The target was the toxin ParE1/3/4 from Falsiroseomonas, possibly a single domain of it: MLRLRFFPAAIADLVDTRAYVADHRPASAGPLVDRLIDRVRLLADHPDAGERLPRLGPGVRRLTEAPYVILYRTTAEEVQVLRILHGARRITRRALPPG

The starting design was a 66-residue minibinder: MKELIEQLAELAENDPEYGSFEELFETYQKLEKDPGLTEEDKKALAEFYAELEKQFPEEIKEVENQ

Predicted starting complex, target first:
């Protein structure tokens, strides 16, 4: 079981997602964010669950919780949650936090 | 959200390469404006800000003067 760490950008993404969903479907915003967090927590036990994205960097993977995509990176010591993005958004190296 | 905010404070204290002041403060500002925070979340957020003041005193002075 690896240590799970959320990068600042991923936490900001959750806040943005909560705000977006609250504006469109208010009753769904809390449950959606809870579901995303719970999905991410499972990565500590299952770091290989996501699809490899080697073009974005070593260890980078994505896990889909539709319509959202969780971008994360695994190291020997931890699972690093880099971004949580709506699936229609483009995913490039610039979308990842430094480090 | 409380646990995630606590991680931000830990990053500010221990892992500067994981988050610049700009990234941490931007995330703080978004959290501060989030109407969905519980009282526990707000307590954790205040502790995060205190850690930002400790780790980035000059940067905090700059934003507080604006």
């Amino acid at each position: 079981m690896l240590r799970l760490r959320f990068f600042p950008a991923a936490i900001a993404d959750l806040v943005d997602t909560r705000a977006y969903v609250a504006d469109h479907r208010p009753a769904s915003a809390g449950p959606l964010v809870d579901r995303l967090i719970d999905r991410v927590r499972l990565l500590a036990d299952h770091p290989d669950a996501g699809e490899r994205l080697p073009r974005l960097g070593p260890g980078v993977r994505r896990l889909t919780e539709a319509p959202y995509v969780i971008l994360y990176r695994t190291t020997a010591e931890e699972v690093q949650v880099l971004r949580i993005l709506h699936g229609a958004r483009r995913i490039t190296r610039r979308a990842l936090p430094p480090g | 959200m409380k646990e995630l905010i606590e991680q931000l404070a830990e990053l500010a204290e221990n892992d500067p390469e994981y988050g610049s002041f700009e990234e941490l403060f931007e995330t703080y500002q978004k959290l501060e404006k989030d109407p969905g925070l519980t009282e526990e979340d707000k307590k954790a957020l205040a502790e995060f800000y205190a850690e930002l003041e400790k780790q980035f005193p000059e940067e905090i002075k700059e934003v507080e003067n604006q």

The site spanned a target strand and loop (Arg5 to Phe7), the following helix (Pro8 to Arg18), and Ile37 and Arg41 on another helix. Its center was hydrophobic and its rim charged, and the binder covered it mainly with helices 1 and 2 and nearby loops. All structures and outcomes came from computational prediction, not measurement. Each mutant was built from and compared with the baseline, the best design up to that point.

## Mutant 1

Q7M, T27S and L31M gave a large predicted loss. In the binder, Gln7 (helix 1) and Thr27 (helix 2) had hydrogen-bonded to the target backbone, while Leu31 lay against target Val15. Methionine cannot replace glutamine's hydrogen bonds, but the mutant could not be placed reliably, leaving the cause open.

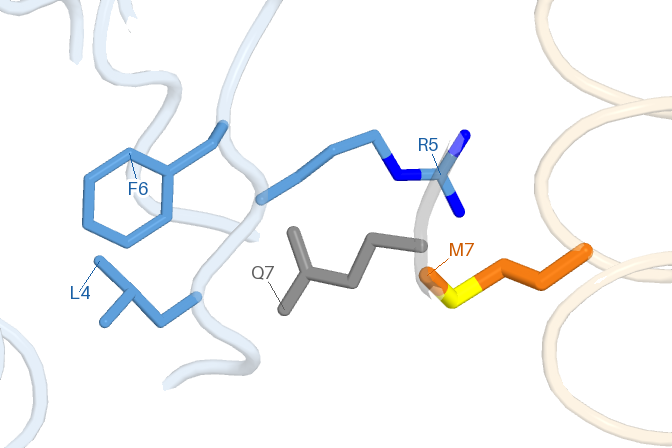
Q7M is overlaid on the baseline pose, with the old side chain gray, the new one orange, and target Leu4, Arg5 and Phe6 blue. Only one of the repeated predictions is pictured each time, with dashes for its possible hydrogen bonds; the text follows the consensus of the predictions, so the two can differ.

## Mutant 2

G36N and D41E came out ahead in the prediction, and both were kept. Binder loop position 36 traded a backbone hydrogen bond to target Arg18 for packing against it. In helix 3, where Asp41 had no stable contact, Glu41 formed a salt bridge to the same arginine. Glutamate's longer reach may have helped, though neither change was tested alone.

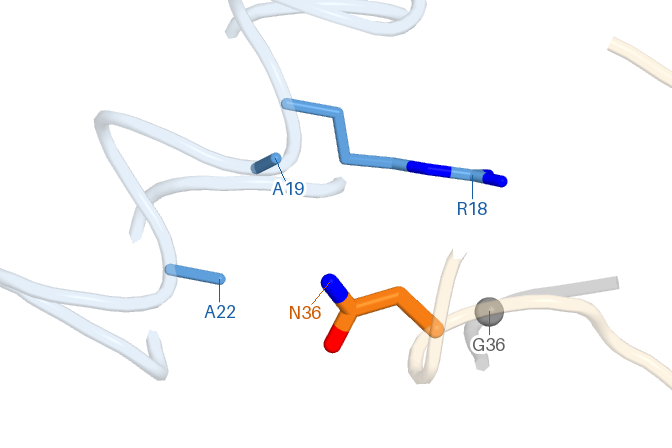
G36N is shown with target Arg18, Ala19 and Ala22.

## Mutant 3

The predicted effect of E10D and L37E was strongly negative. Binder Glu10 (helix 1) and Leu37 (loop) had only grazed target Arg5 and Arg18, respectively. Such marginal contacts did not explain why the mutant lacked a dependable pose.

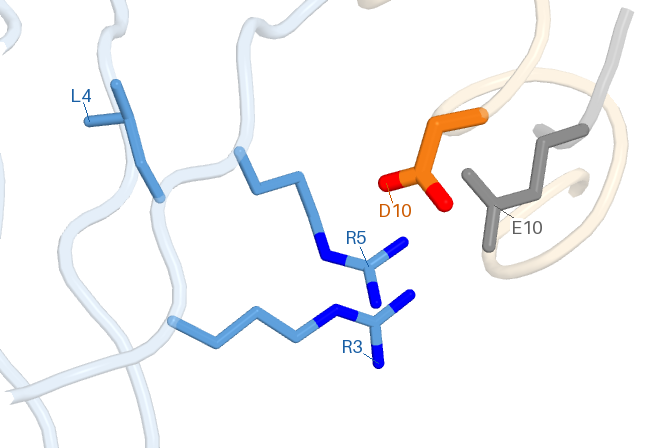
E10D is shown with target Arg3, Leu4 and Arg5.

## Mutant 4

L4M, Q7E and L31F fell far behind in the prediction. Binder Leu4 (helix 1) had nestled among target Phe6, Ile11 and Ile37, while binder Gln7 bonded to the Phe6 backbone and Leu31 covered target Val15. With three contacting residues altered and the pose uncertain, none could be singled out.

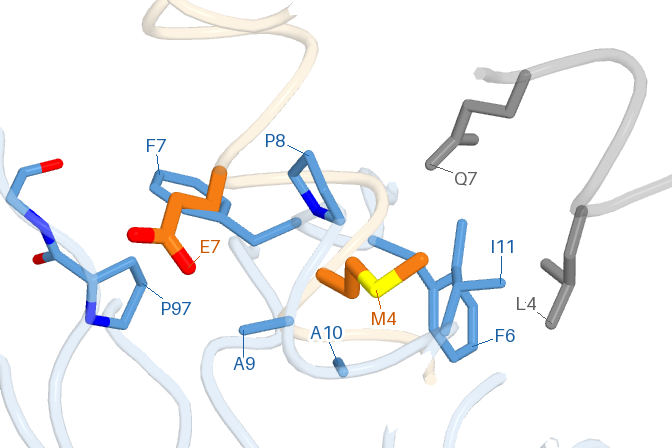
L4M and Q7E are overlaid on the baseline pose near target Phe6, Pro8 and Ile11.

## Mutant 5

Y18Q, E23I and E41Q produced a large predicted loss, with no well-defined complex. Binder loop residue Tyr18 had rested on target Arg5 and Phe7 and hydrogen-bonded to Glu78 and Gln80, and binder Glu23 had touched target Pro98. Removing the aromatic ring, or the charge that paired with target Arg18, plausibly contributed.

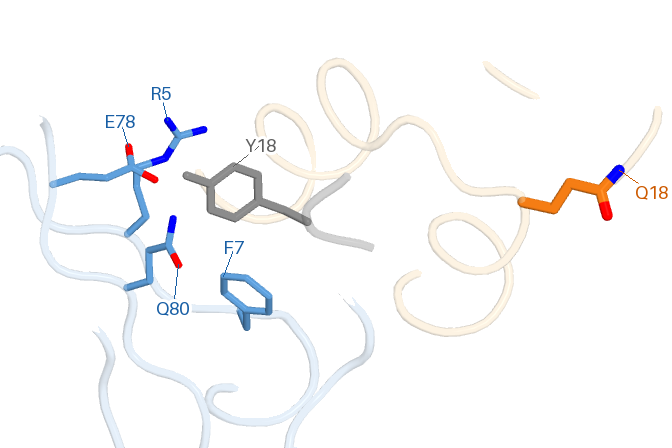
Y18Q is overlaid on the baseline pose near target Arg5, Phe7, Glu78 and Gln80.

## Mutant 6

Q7E, T27V and K30R yielded a predicted gain and entered the baseline together. Binder position 7 exchanged its hydrogen bond to the target Phe6 backbone for a salt bridge to target Arg41. In helix 2, Val27 gave up threonine's hydrogen bond but offered target Pro8 and Ile11 a fully nonpolar surface, and Arg30 retained the salt bridge to target Asp16. Better matching of charge and hydrophobicity may have outweighed the lost bonds.

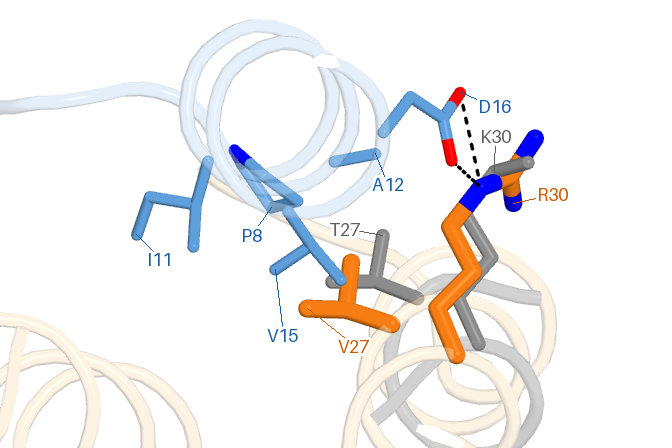
K30R and T27V are shown with target Pro8, Ile11, Ala12 and Asp16.

## Mutant 7

For L11W, N36I and L37Y, the predicted effect was strongly negative. Binder Leu11 (helix 1) had sat against target Pro8, whereas the two loop residues merely brushed target Arg18. Tryptophan may have been too bulky, but there was no trustworthy pose to check.

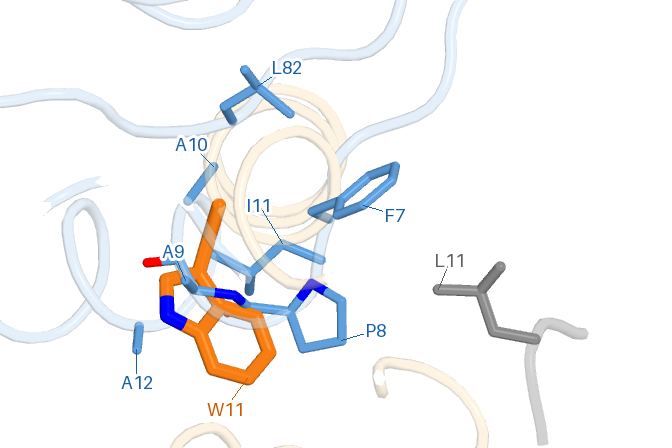
L11W is overlaid on the baseline pose near target Phe7, Pro8 and Ile11.

## Mutant 8

A large predicted loss followed L4V, V27A and N36L. Binder Val4 kept leucine's partners and Leu36 settled against target Arg18 and Ala22, but binder Ala27 lost target Ile11 and scarcely reached Pro8. Binder Glu7 also lost its salt bridge. The smaller side chains probably left the hydrophobic center underfilled.

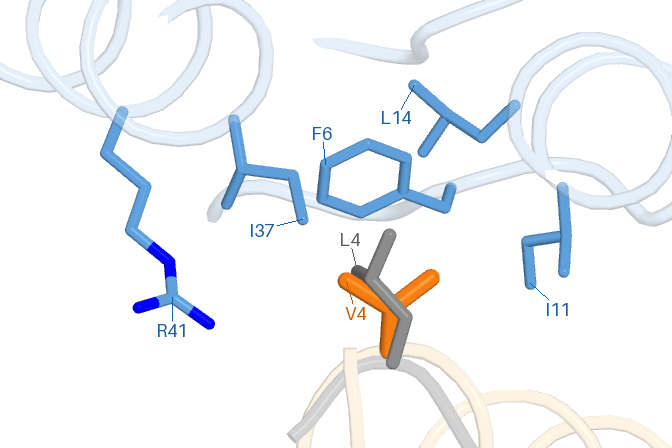
L4V is shown with target Phe6, Ile11, Leu14 and Ile37.

## Mutant 9

E7G, Y18F and R30A came out far behind in the prediction. Binder positions 7 and 30 lost their salt bridges to target Arg41 and Asp16. Binder Phe18 stayed on target Arg5 and Phe7 but lacked a hydroxyl to bond with Glu78. These polar losses likely mattered, and glycine may also have loosened helix 1.

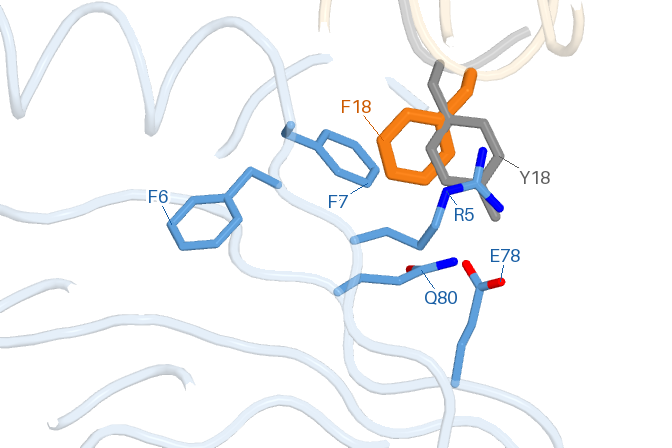
Y18F is shown with target Arg5, Phe7, Glu78 and Gln80.

## Mutant 10

The predicted effect of L8I and L31F was positive, and both were carried forward. Binder position 8 (helix 1) added target Pro8 to its Ile11 contact, while binder Phe31 spanned target Ile11 and Val15, where leucine had reached only Val15. Elsewhere, binder Tyr18 moved its hydrogen bond from target Glu78 to the Phe6 backbone, and binder Leu4 and Leu11 lost some packing. A closer fit over the target helix may explain the joint gain.

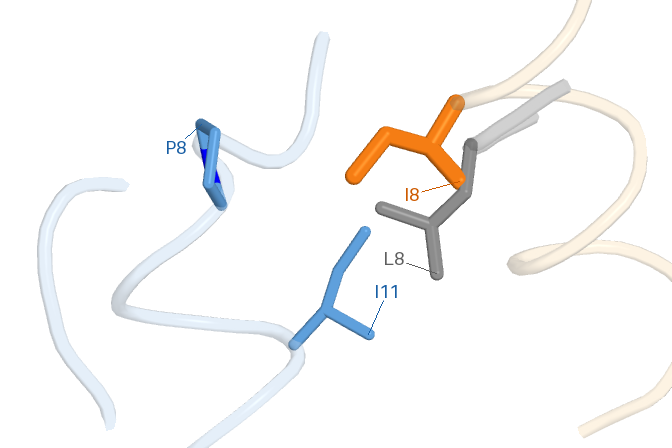
L8I is shown with target Pro8 and Ile11.

## Mutant 11

V27L and F31Y brought a large predicted loss, and the binder's placement became unreliable. Binder Val27 and Phe31 had together covered target Pro8, Ile11 and Val15. This nonpolar patch may have had no room for a longer branch or an added hydroxyl.

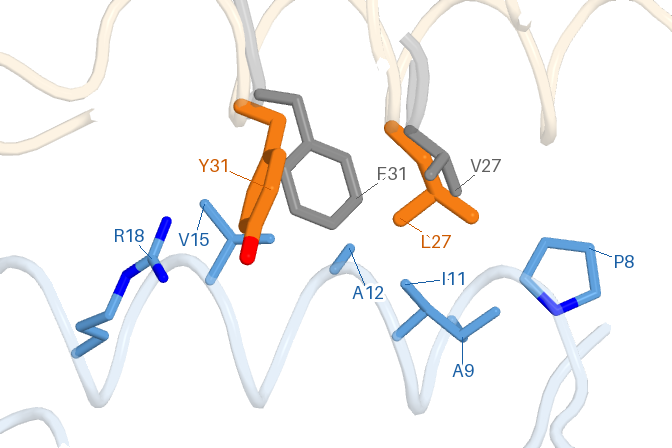
F31Y and V27L are overlaid on the baseline pose near target Pro8, Ile11 and Val15.

## Mutant 12

L4M and I8L came out about level in the prediction and were not kept. Binder Met4 added target Ile11 and Leu14, and binder Leu8 retained isoleucine's partners. Binder Glu7 left target Arg41 and bonded to the Phe6 backbone in place of binder Tyr18, so gains and losses may have cancelled. Every change from mutant 4 had now been tolerated elsewhere, suggesting that its loss depended on the combination or background.

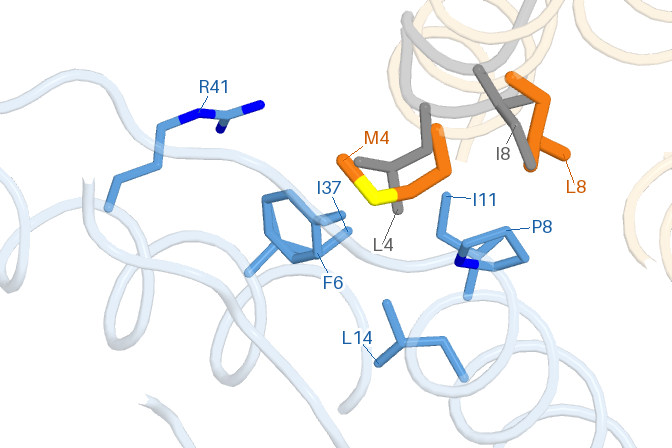
L4M and I8L are shown with target Phe6, Pro8, Ile11, Leu14 and Ile37.

## Mutant 13

E7Q and Y18E had a strongly negative predicted effect, with no credible pose. Glutamine had served at binder position 7 in earlier baselines, so suspicion fell more on removing binder Tyr18, whose ring had covered target Arg5 through Pro8. Mutant 5 had also lacked that ring, though neither mutant isolated it.

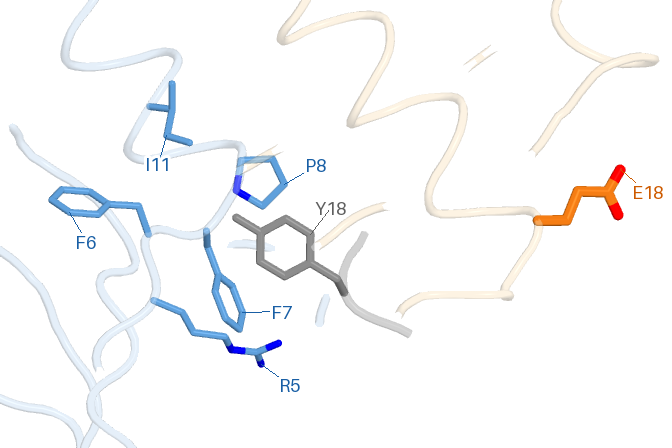
Y18E is overlaid on the baseline pose near target Arg5, Phe6, Phe7 and Pro8.

## Mutant 14

With I8F and F31T, the design fell far behind in the prediction. Both original binder residues had contacted target Ile11. Phenylalanine may have crowded position 8 while threonine underfilled position 31, but the pose was too uncertain to tell.

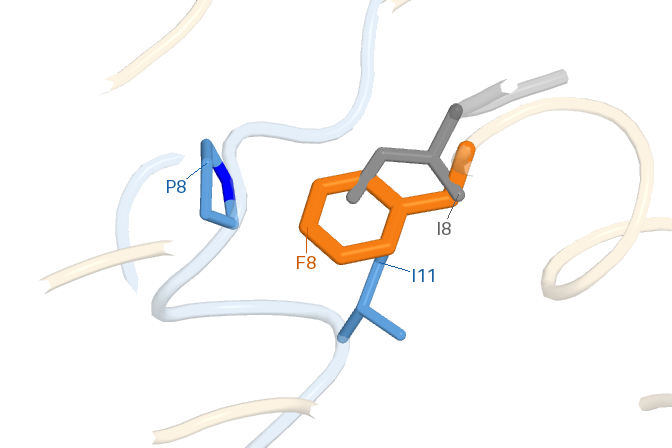
I8F is shown with target Pro8 and Ile11.

## Mutant 15

M1F and E7Y led to a large predicted loss. At the binder's N-terminus, Phe1 kept target Val15, Arg18 and Val33 but missed Leu14, which flexible methionine had reached. Binder Tyr7 gave up target Arg41 for Phe6 and Ile11, while binder Leu4, Ile8 and Leu11 each shed a contact. The rings may have disturbed the seating of helix 1.

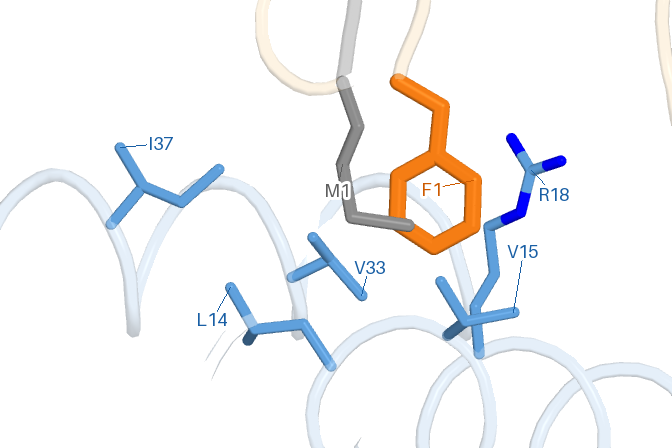
M1F is shown with target Leu14, Val15, Arg18 and Val33.

## Mutant 16

The predicted effect of L24A and D34G was strongly negative, and the complex was poorly defined. Binder loop residue Asp34 had touched target Val15 and paired with Arg18, which glycine's lack of a side chain precluded. Binder Leu24 had hardly met target Pro8, but may have supported the binder's own fold.

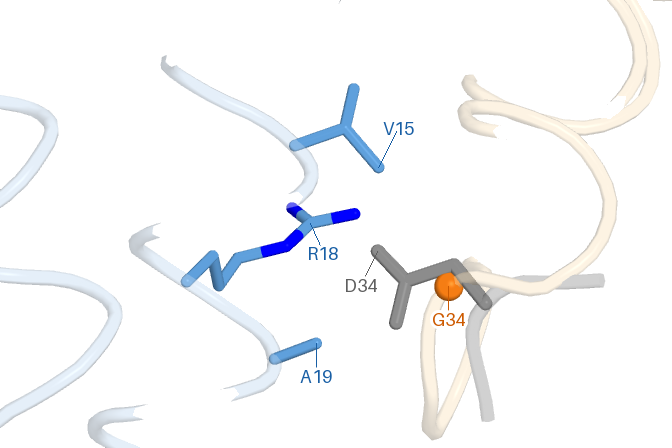
D34G is overlaid on the baseline pose near target Val15, Arg18 and Ala19.

## Mutant 17

E7L and L37A came out far behind in the prediction. Binder Leu7 replaced the salt bridge to target Arg41 with packing against Phe6, Ile11 and Ile37, while binder position 37 stayed peripheral. Binder Met1 lost target Leu14, Val15 and Arg18, and binder Glu3 approached the like-charged target Asp38. The new packing apparently did not repay these costs.

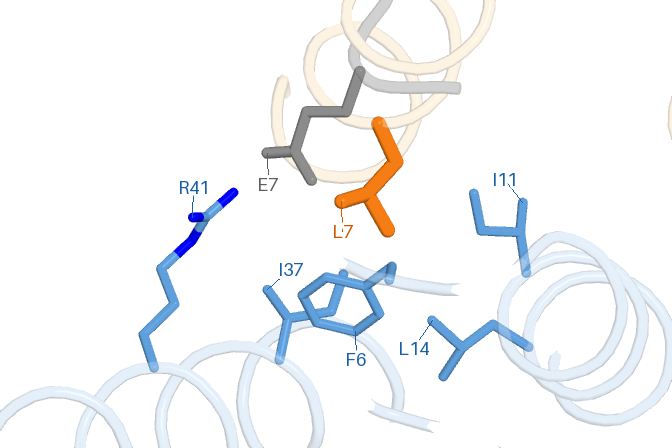
E7L is shown near target Phe6, Ile11, Ile37 and Arg41, with the old binder laid onto the new pose.

## Mutant 18

A9P and R30K gave a large predicted loss and no reliable pose. Binder Ala9 had made no lasting target contact, and both arginine and lysine at binder position 30 had previously paired with target Asp16. Disruption of helix 1 by proline was therefore the likelier cause.

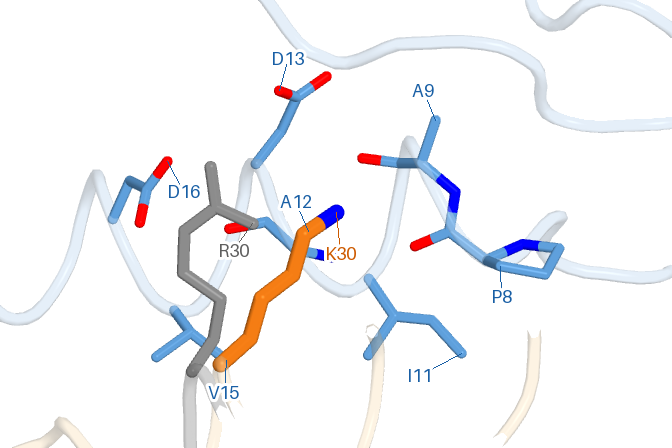
R30K is overlaid on the baseline pose near target Ala12, Val15 and Asp16.

## Final design

Mutant 10 was the best design, far ahead of the start in the prediction. It carried Q7E, L8I, T27V, K30R, L31F, G36N and D41E: MKELIEEIAELAENDPEYGSFEELFEVYQRFEKDPNLTEEEKKALAEFYAELEKQFPEEIKEVENQ

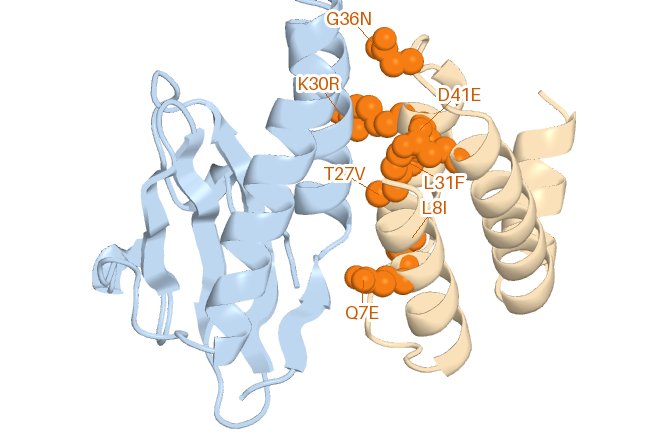
The final complex is shown with the target pale blue, the binder pale orange, and side chains that differ from the start as orange spheres.

Because changes always came in groups, preferences at single positions remained inferences. At the center, the predictions favored closely sized nonpolar binder residues: Met1 against target Leu14 and Val33, leucine or methionine at position 4 against target Phe6 and Ile37, and isoleucine or leucine at position 8, with Val27 and Phe31, over target Pro8, Ile11 and Val15. Binder Tyr18 supplied a ring and a hydrogen bond along the target strand.

At the rim, they favored complementary charges: binder Glu7 for target Arg41, binder Asp15 for target Arg5, binder Asp34 and Glu41 for target Arg18, and a basic residue at binder position 30 for target Asp16. They disfavored combinations that stripped these charges, removed the ring at position 18, shrank the central side chains, added bulk at positions 1, 8, 11 or 27, or put proline or glycine into helix 1.